Designing a nanobody against YtxJ

A helical proline, ringed by the binder's side chains, is the landmark of this site on the bacillithiol system redox-active protein YtxJ from an Acidobacteriota bacterium. All structures and outcomes here are computed, so statements about binding describe the quality of a modelled interface, untested by experiment.

Target sequence: MTTYQEIESKTKLEELIRSTREHPLLIFKHSNSCGISNRAFDEFQKYLDTPESASVGNYVIVVQNSREASDELERLTGIRHESPQAILVNKGKAIWSDSHMALKKGLLLDALKNLSL

Starting nanobody: EVQLVESGGGLVQPGGSLRLSCAASDYTSSKYSYGWYRQAPGKGREFVAAINPFGMTFYADSVKGRFTISRDNSKNTVYLQMNSLRAEDTAVYYCAAASFAKGYKVYWGQGTQVTVSS

Modelled complex:
Amino acid sequence: MTTYQEIESKTKLEELIRSTREHPLLIFKHSNSCGISNRAFDEFQKYLDTPESASVGNYVIVVQNSREASDELERLTGIRHESPQAILVNKGKAIWSDSHMALKKGLLLDALKNLSL
Amino acid sequence: EVQLVESGGGLVQPGGSLRLSCAASDYTSSKYSYGWYRQAPGKGREFVAAINPFGMTFYADSVKGRFTISRDNSKNTVYLQMNSLRAEDTAVYYCAAASFAKGYKVYWGQGTQVTVSS
Repeated sequence: MTTYQEIESKTKLEELIRSTREHPLLIFKHSNSCGISNRAFDEFQKYLDTPESASVGNYVIVVQNSREASDELERLTGIRHESPQAILVNKGKAIWSDSHMALKKGLLLDALKNLSL
Repeated sequence: EVQLVESGGGLVQPGGSLRLSCAASDYTSSKYSYGWYRQAPGKGREFVAAINPFGMTFYADSVKGRFTISRDNSKNTVYLQMNSLRAEDTAVYYCAAASFAKGYKVYWGQGTQVTVSS
């Protein structure tokens, strides 16, 4: 399984968003006390097992661990917070997002088609 | 269609090193993400390392600090330098290539055997 990194602070999130000038990121917002989010997180891990997932840096915000990072992502992208939620960020902008029951391996793979080199 | 040919596998003692190569047939291989996967007998295929067109590299926890992925776009070749090899690294190693362009597909090589044994 391809690893992901957890974003645990507002400062780390800001750094990562700036880094999208160089490379795209997929950020998954997870609520570890929510059954829908747990099922979507299982799908995210299946996505991480694919060769396609290496096309981006993959990160997780566990909302219970850093509400500040979750709030800052909403502020910087303009995408209303949800959990579960996935946001693809490139060059400082959210170029794709989706949430809840839709977050399956196939949808996450399809999101990568929004990238261009 | 991209064809991938792995080479560099073999028999090596614990603690030894090997360098795997993955030669890609497609001239535009610099646009692909490449990964190495491995499969031991009776087990599923597992991720080892990957490198993408943006220069990001990724590693499974079990190989961090021991394996290094790199690419030479002039030779359309991706390498996996494997140091400090252990018996549990014994597997068939597969190269994979993926592109996020329209018509996105994953291409797999045929594999190369790595055996770590005394």

Numbering runs sequentially along each chain, without an antibody scheme. Initially, binder Y37, A96, A98, V106 and W108 surround that proline, target P51. The binder's CDR2 loop covers target H23, P24, A54, S55 and G57, while CDR3 reaches target L112, L115 and L117. Each mutant is built from and compared with the incumbent, the best design so far.

1. M56N is predicted to weaken binding greatly. In CDR2, M56 rests against target H23 and G57. With the shorter, polar asparagine, the nanobody cannot be placed reliably, perhaps because it loses methionine's reach.

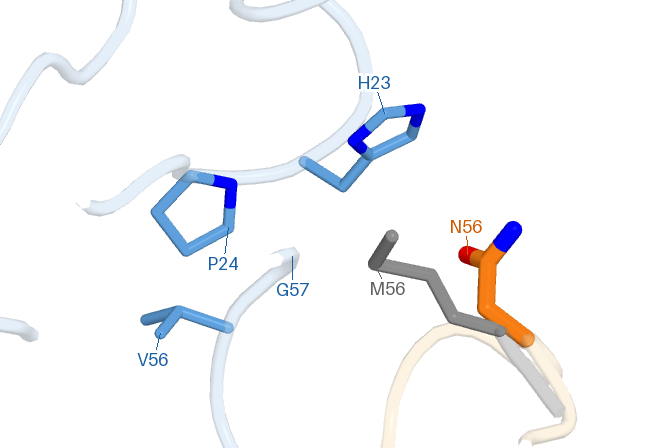
M56N overlaid on the earlier pose near target H23 and G57, with the old side chain gray, the new one orange and target residues blue. Each close-up shows one of several predicted models, with close polar atoms joined by dashes; the description keeps to bonds found in a majority of the models.

2. A96G+F100R is a far poorer predicted binder. In CDR3, A96 touches target P51, and F100 lies against target S55, L112, L115 and L117. No dependable complex emerges. A charge among leucines or a loop loosened by glycine could be responsible.

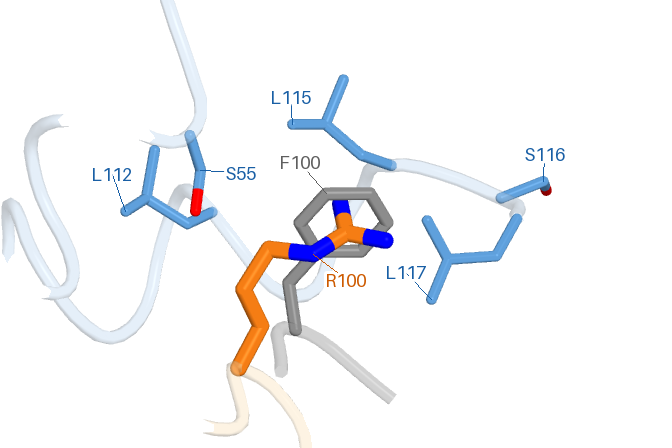
F100R beside target S55, L112, L115 and L117.

3. With N52M+F100L, predicted affinity decreases sharply. N52 in CDR2 hydrogen-bonds to the backbone of target A54, a role methionine is ill suited to, while leucine offers the target's leucines less surface than F100 does. The docking becomes uncertain, and the two effects cannot be separated here.

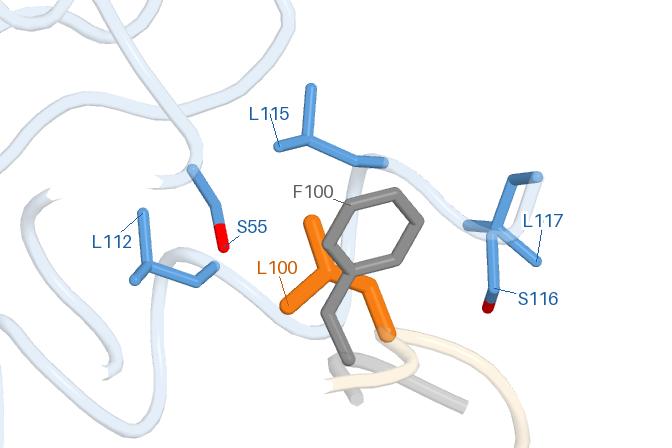
F100L near target S55, L112, L115 and L117.

4. N52L+Y104P is predicted to impair binding severely. Leucine removes the hydrogen-bonding amide of N52, and proline replaces a CDR3 tyrosine that touches target E52. Proline also constrains the backbone, so either change might explain the lack of a convincing complex.

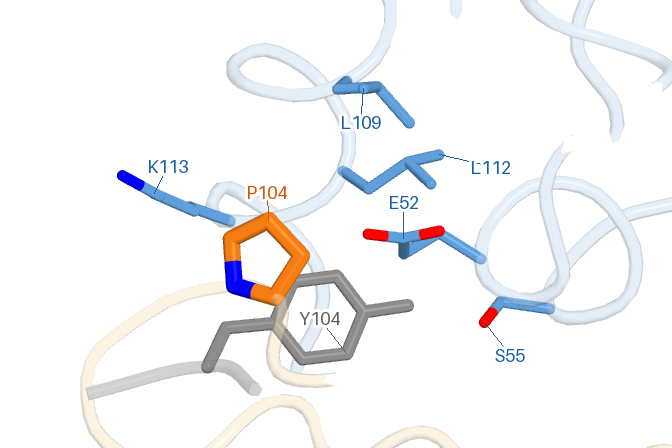
Y104P overlaid on the earlier pose, near target E52, L112 and K113.

5. A98V+A101D is predicted to strengthen binding and becomes the incumbent. V98 in CDR3 keeps alanine's partners, target P51 and E52, and may fill the space beside them better. D101 makes no lasting target contact, but binder Y104 gains a hydrogen bond to the backbone of target L112. The loop may have settled differently, though neither change can be credited alone.

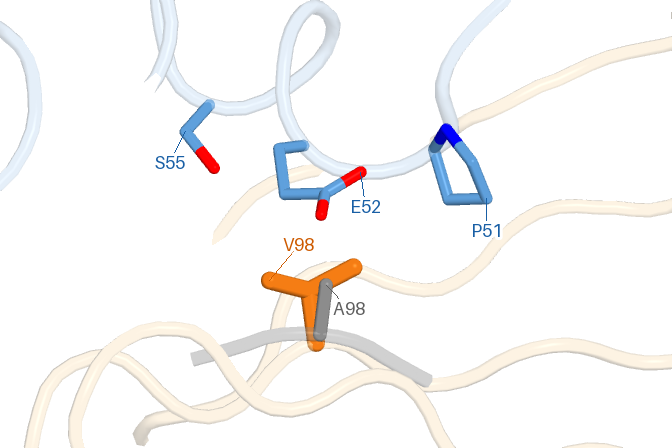
A98V beside target P51, E52 and S55.

6. M56Q is far inferior by the score. Methionine's packing against target H23 and G57 gives way to glancing contacts with target V56, G57 and Y59. In this background, similar length seems insufficient to hold a polar side chain against the histidine.

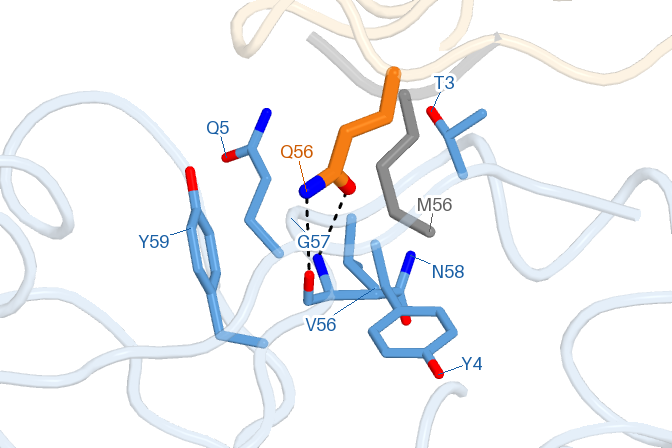
M56Q near target V56, G57 and Y59, with the old binder overlaid on the new pose.

7. For F54I+Y104H, predicted affinity decreases steeply. F54 in CDR2 covers target H23, P24 and L117, while Y104 now lies along target E52, L112 and K113. Both replacements are smaller, and the model finds no reliable arrangement, possibly through lost ring packing or loss of the tyrosine's hydrogen bond.

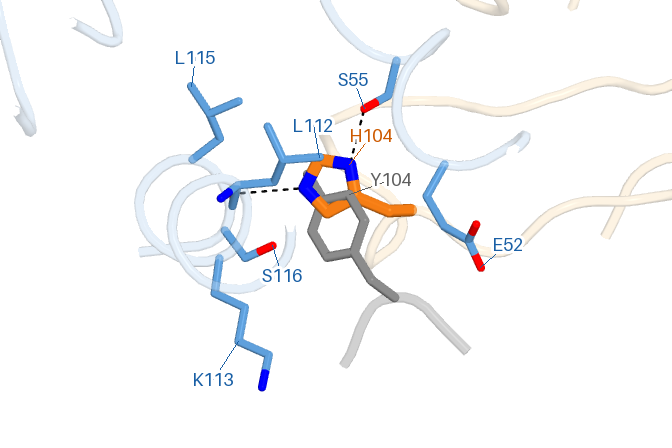
Y104H beside target E52, L112 and K113.

8. M56K+A96P is predicted to weaken binding greatly. Lysine brings a charge to the position facing target H23 and G57, and proline may distort the base of CDR3 beside target P51. The resulting complex is too uncertain to show which matters.

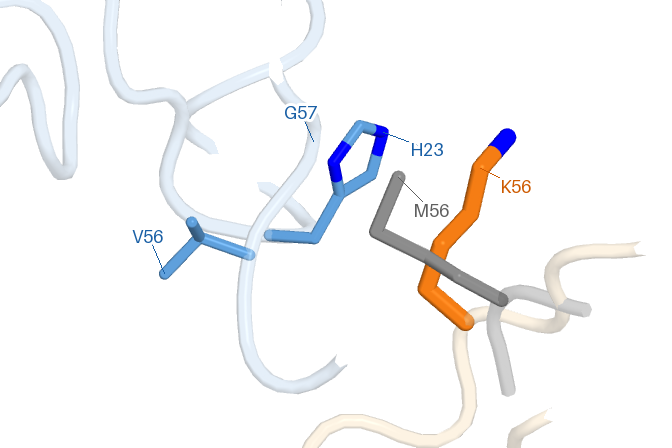
M56K near target H23, V56 and G57.

9. N52I+F58I makes a much poorer predicted binder. In the incumbent's CDR2, N52 hydrogen-bonds to the backbone of target A54 and S55, and F58 lies over target A54 and G57. Isoleucine supplies neither an amide nor a flat ring, which may be why no clear binding mode appears.

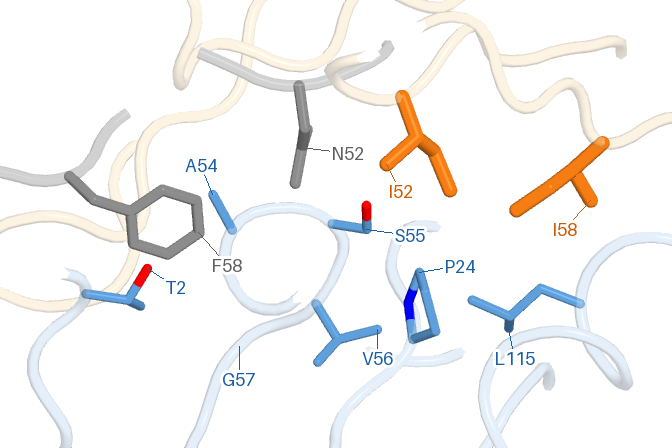
N52I+F58I near target A54, S55 and G57.

10. M56L is predicted to impair binding substantially. Leucine keeps the contact with target H23 but loses target G57. Hydrophobicity alone appears inadequate here, and a branched side chain may fit less well than a flexible one.

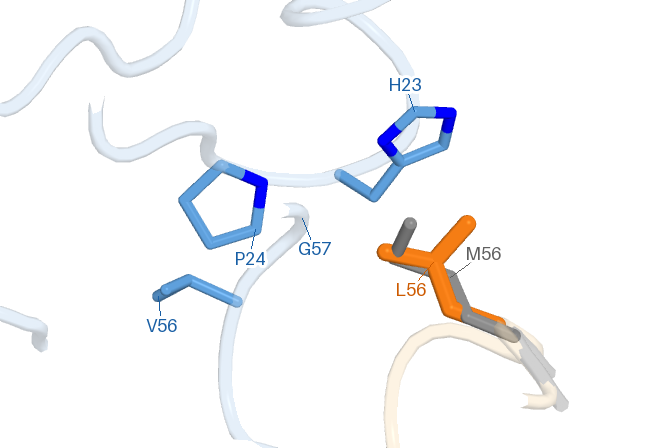
M56L beside target H23 and G57.

11. F54W+Y59W leaves predicted affinity about the same, so the incumbent stays. W54 adds target L115 to the H23, P24 and L117 that phenylalanine touches, while binder position 59 in CDR2 only grazes target T3 with either ring. There seems to be room for larger aromatics, without a net gain.

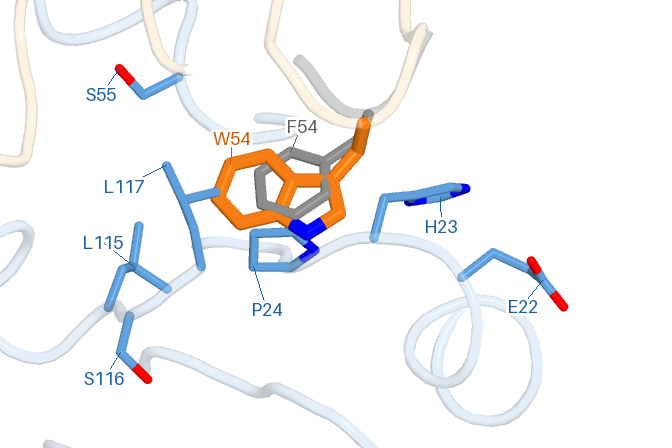
F54W among target H23, P24, L115 and L117.

12. With F100L alone, predicted affinity increases, and the change is kept. Leucine retains target S55 but gives up L115 and L117, and binder P53 also loses target L117. These contacts do not explain the gain. The result points to N52M as the likelier problem in mutant 3, although the background differs.

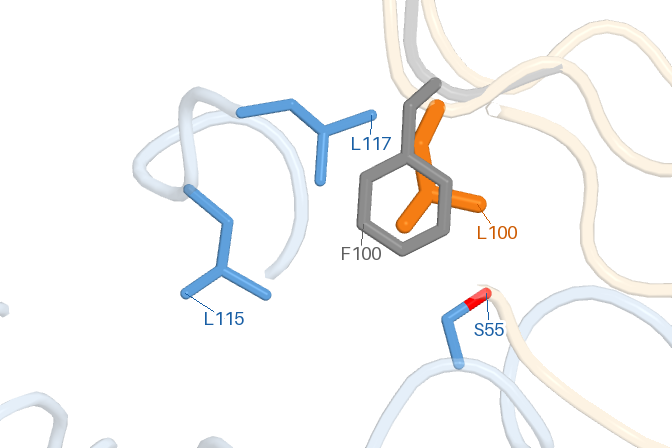
F100L beside target S55, L115 and L117.

13. F54W+M56Q is a better predicted binder and takes over as incumbent. W54 keeps target H23 and P24 and reaches L117, which F54 no longer touches. Q56 gives up target G57 but both packs against and hydrogen-bonds to H23. Elsewhere, binder P53 regains target L117, binder F58 adds target V56, binder S33 trades its hydrogen bond to target S55 for packing, and binder N52 loses its bond to target A54. Given mutant 6, glutamine's value seems to depend on context, perhaps on W54, L100 or both.

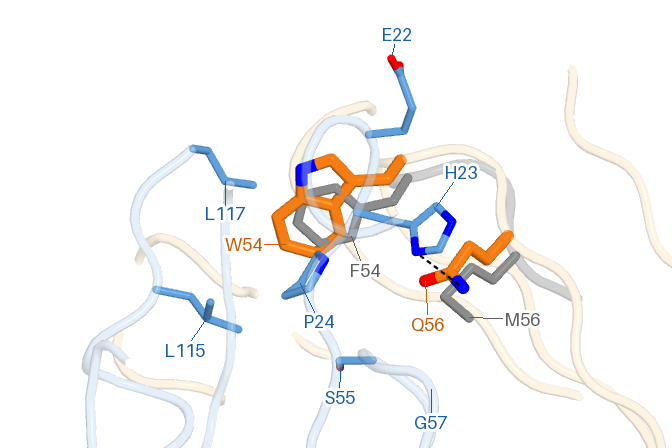
F54W+M56Q near target H23, P24, G57 and L117.

14. S33R+V106I is markedly inferior by the score. S33 in CDR1 sits against target S55, and V106 in CDR3 against target P51 and E52. Both replacements add bulk, arginine a charge as well, so crowding may be why the mutant cannot be docked with confidence.

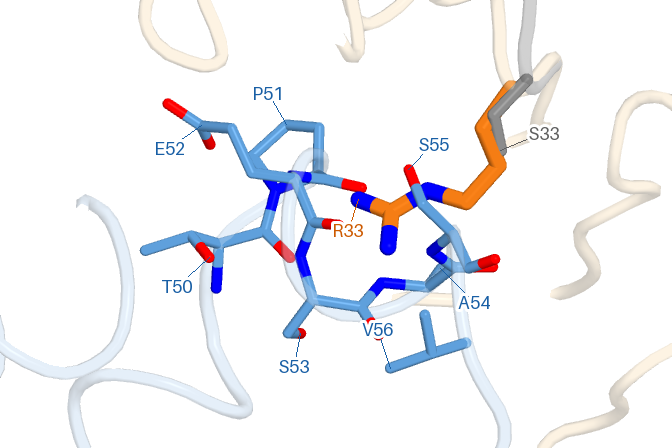
S33R overlaid on the earlier pose, near target P51, E52 and S55.

15. W54Y+Q56I is predicted to weaken binding considerably. Tyrosine keeps target H23 and P24 but misses L117, and isoleucine touches H23 without a hydrogen bond. The surrounding shifts seen in mutant 13 reverse, restoring hydrogen bonds from binder S33 and N52. These apparently fail to offset the losses.

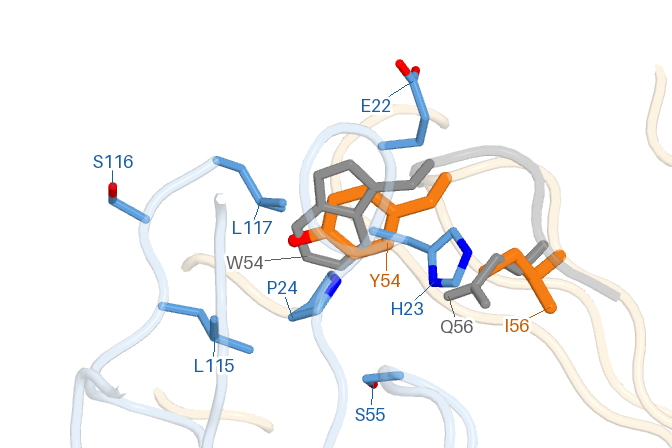
W54Y+Q56I beside target H23, P24 and L117.

16. Y104V makes little difference to predicted binding and is not carried forward. Valine still touches target E52, L112 and K113. The hydrogen bond to the L112 backbone disappears, while binder S33 regains one to target S55, so the tyrosine's bond seems dispensable or compensated.

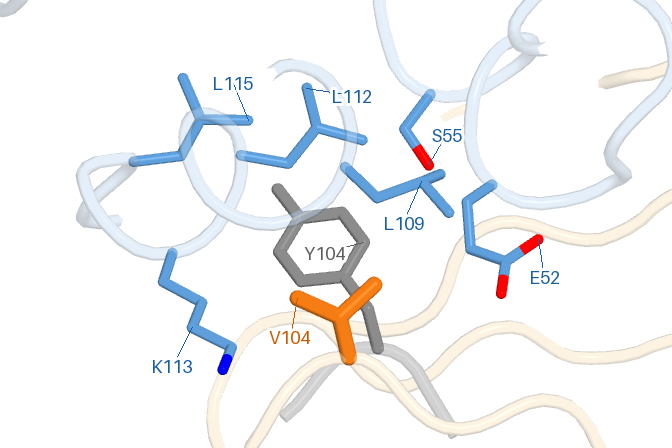
Y104V near target E52, L112 and K113.

17. With Q56R, predicted affinity decreases drastically. Glutamine's packing and hydrogen bond at target H23 give way to an uncertain complex. Arginine can also donate hydrogen bonds, but its size or charge may not suit this spot.

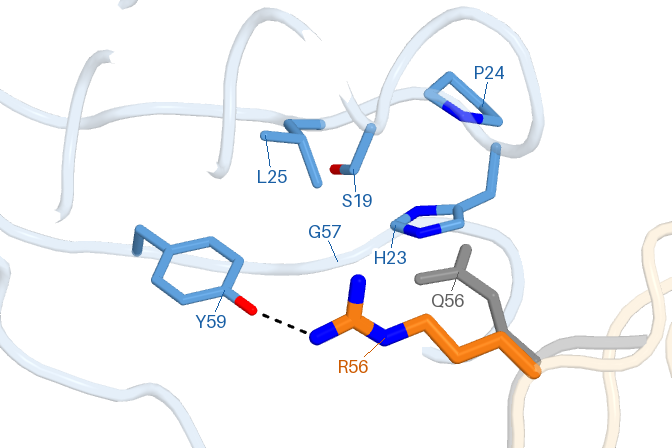
Q56R beside target H23, P24 and G57.

The best design is mutant 13, which carries F54W+M56Q+A98V+F100L+A101D. It is a far better predicted binder than the start, with a confidently modelled interface.

Final sequence: EVQLVESGGGLVQPGGSLRLSCAASDYTSSKYSYGWYRQAPGKGREFVAAINPWGQTFYADSVKGRFTISRDNSKNTVYLQMNSLRAEDTAVYYCAAVSLDKGYKVYWGQGTQVTVSS

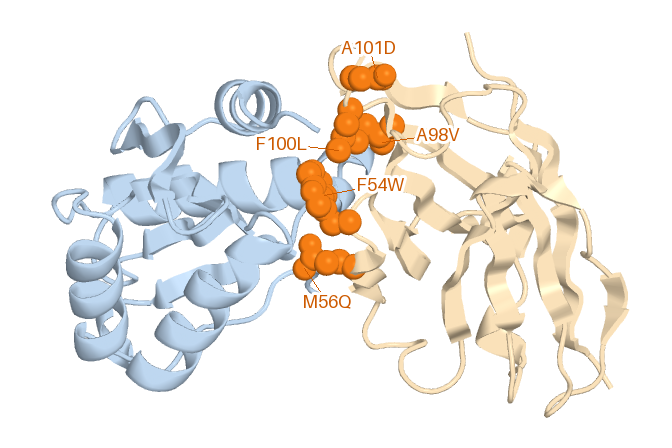
The final complex, with the target pale blue, the binder pale orange and side chains that differ from the start as orange spheres.

The predictions favor a large aromatic at binder position 54, spanning target H23, P24 and L117, together with a glutamine at 56 that hydrogen-bonds to H23. Glutamine succeeds only in the design that also has W54 and L100; beside F54, methionine is the best residue tried. Binder N52 bonds to the backbone of target S55, binder S33 packs against that serine, and binder F58 covers target A54, V56 and G57. The amide, small side chain and ring all look worth keeping, although none is tested alone.

In CDR3, the predictions favor moderately sized nonpolar side chains: valines at 98 and 106, which join framework Y37 and W108 around target P51, and leucine at 100, which touches target S55 and L117 in the final model. Position 104 accepts tyrosine or valine. The predictions disfavor asparagine, leucine and arginine at 56. Less certainly, since the evidence comes from paired changes, they also argue against nonpolar replacements for N52, arginine at 33 or 100, and proline or glycine at the CDR3 positions where they are tried.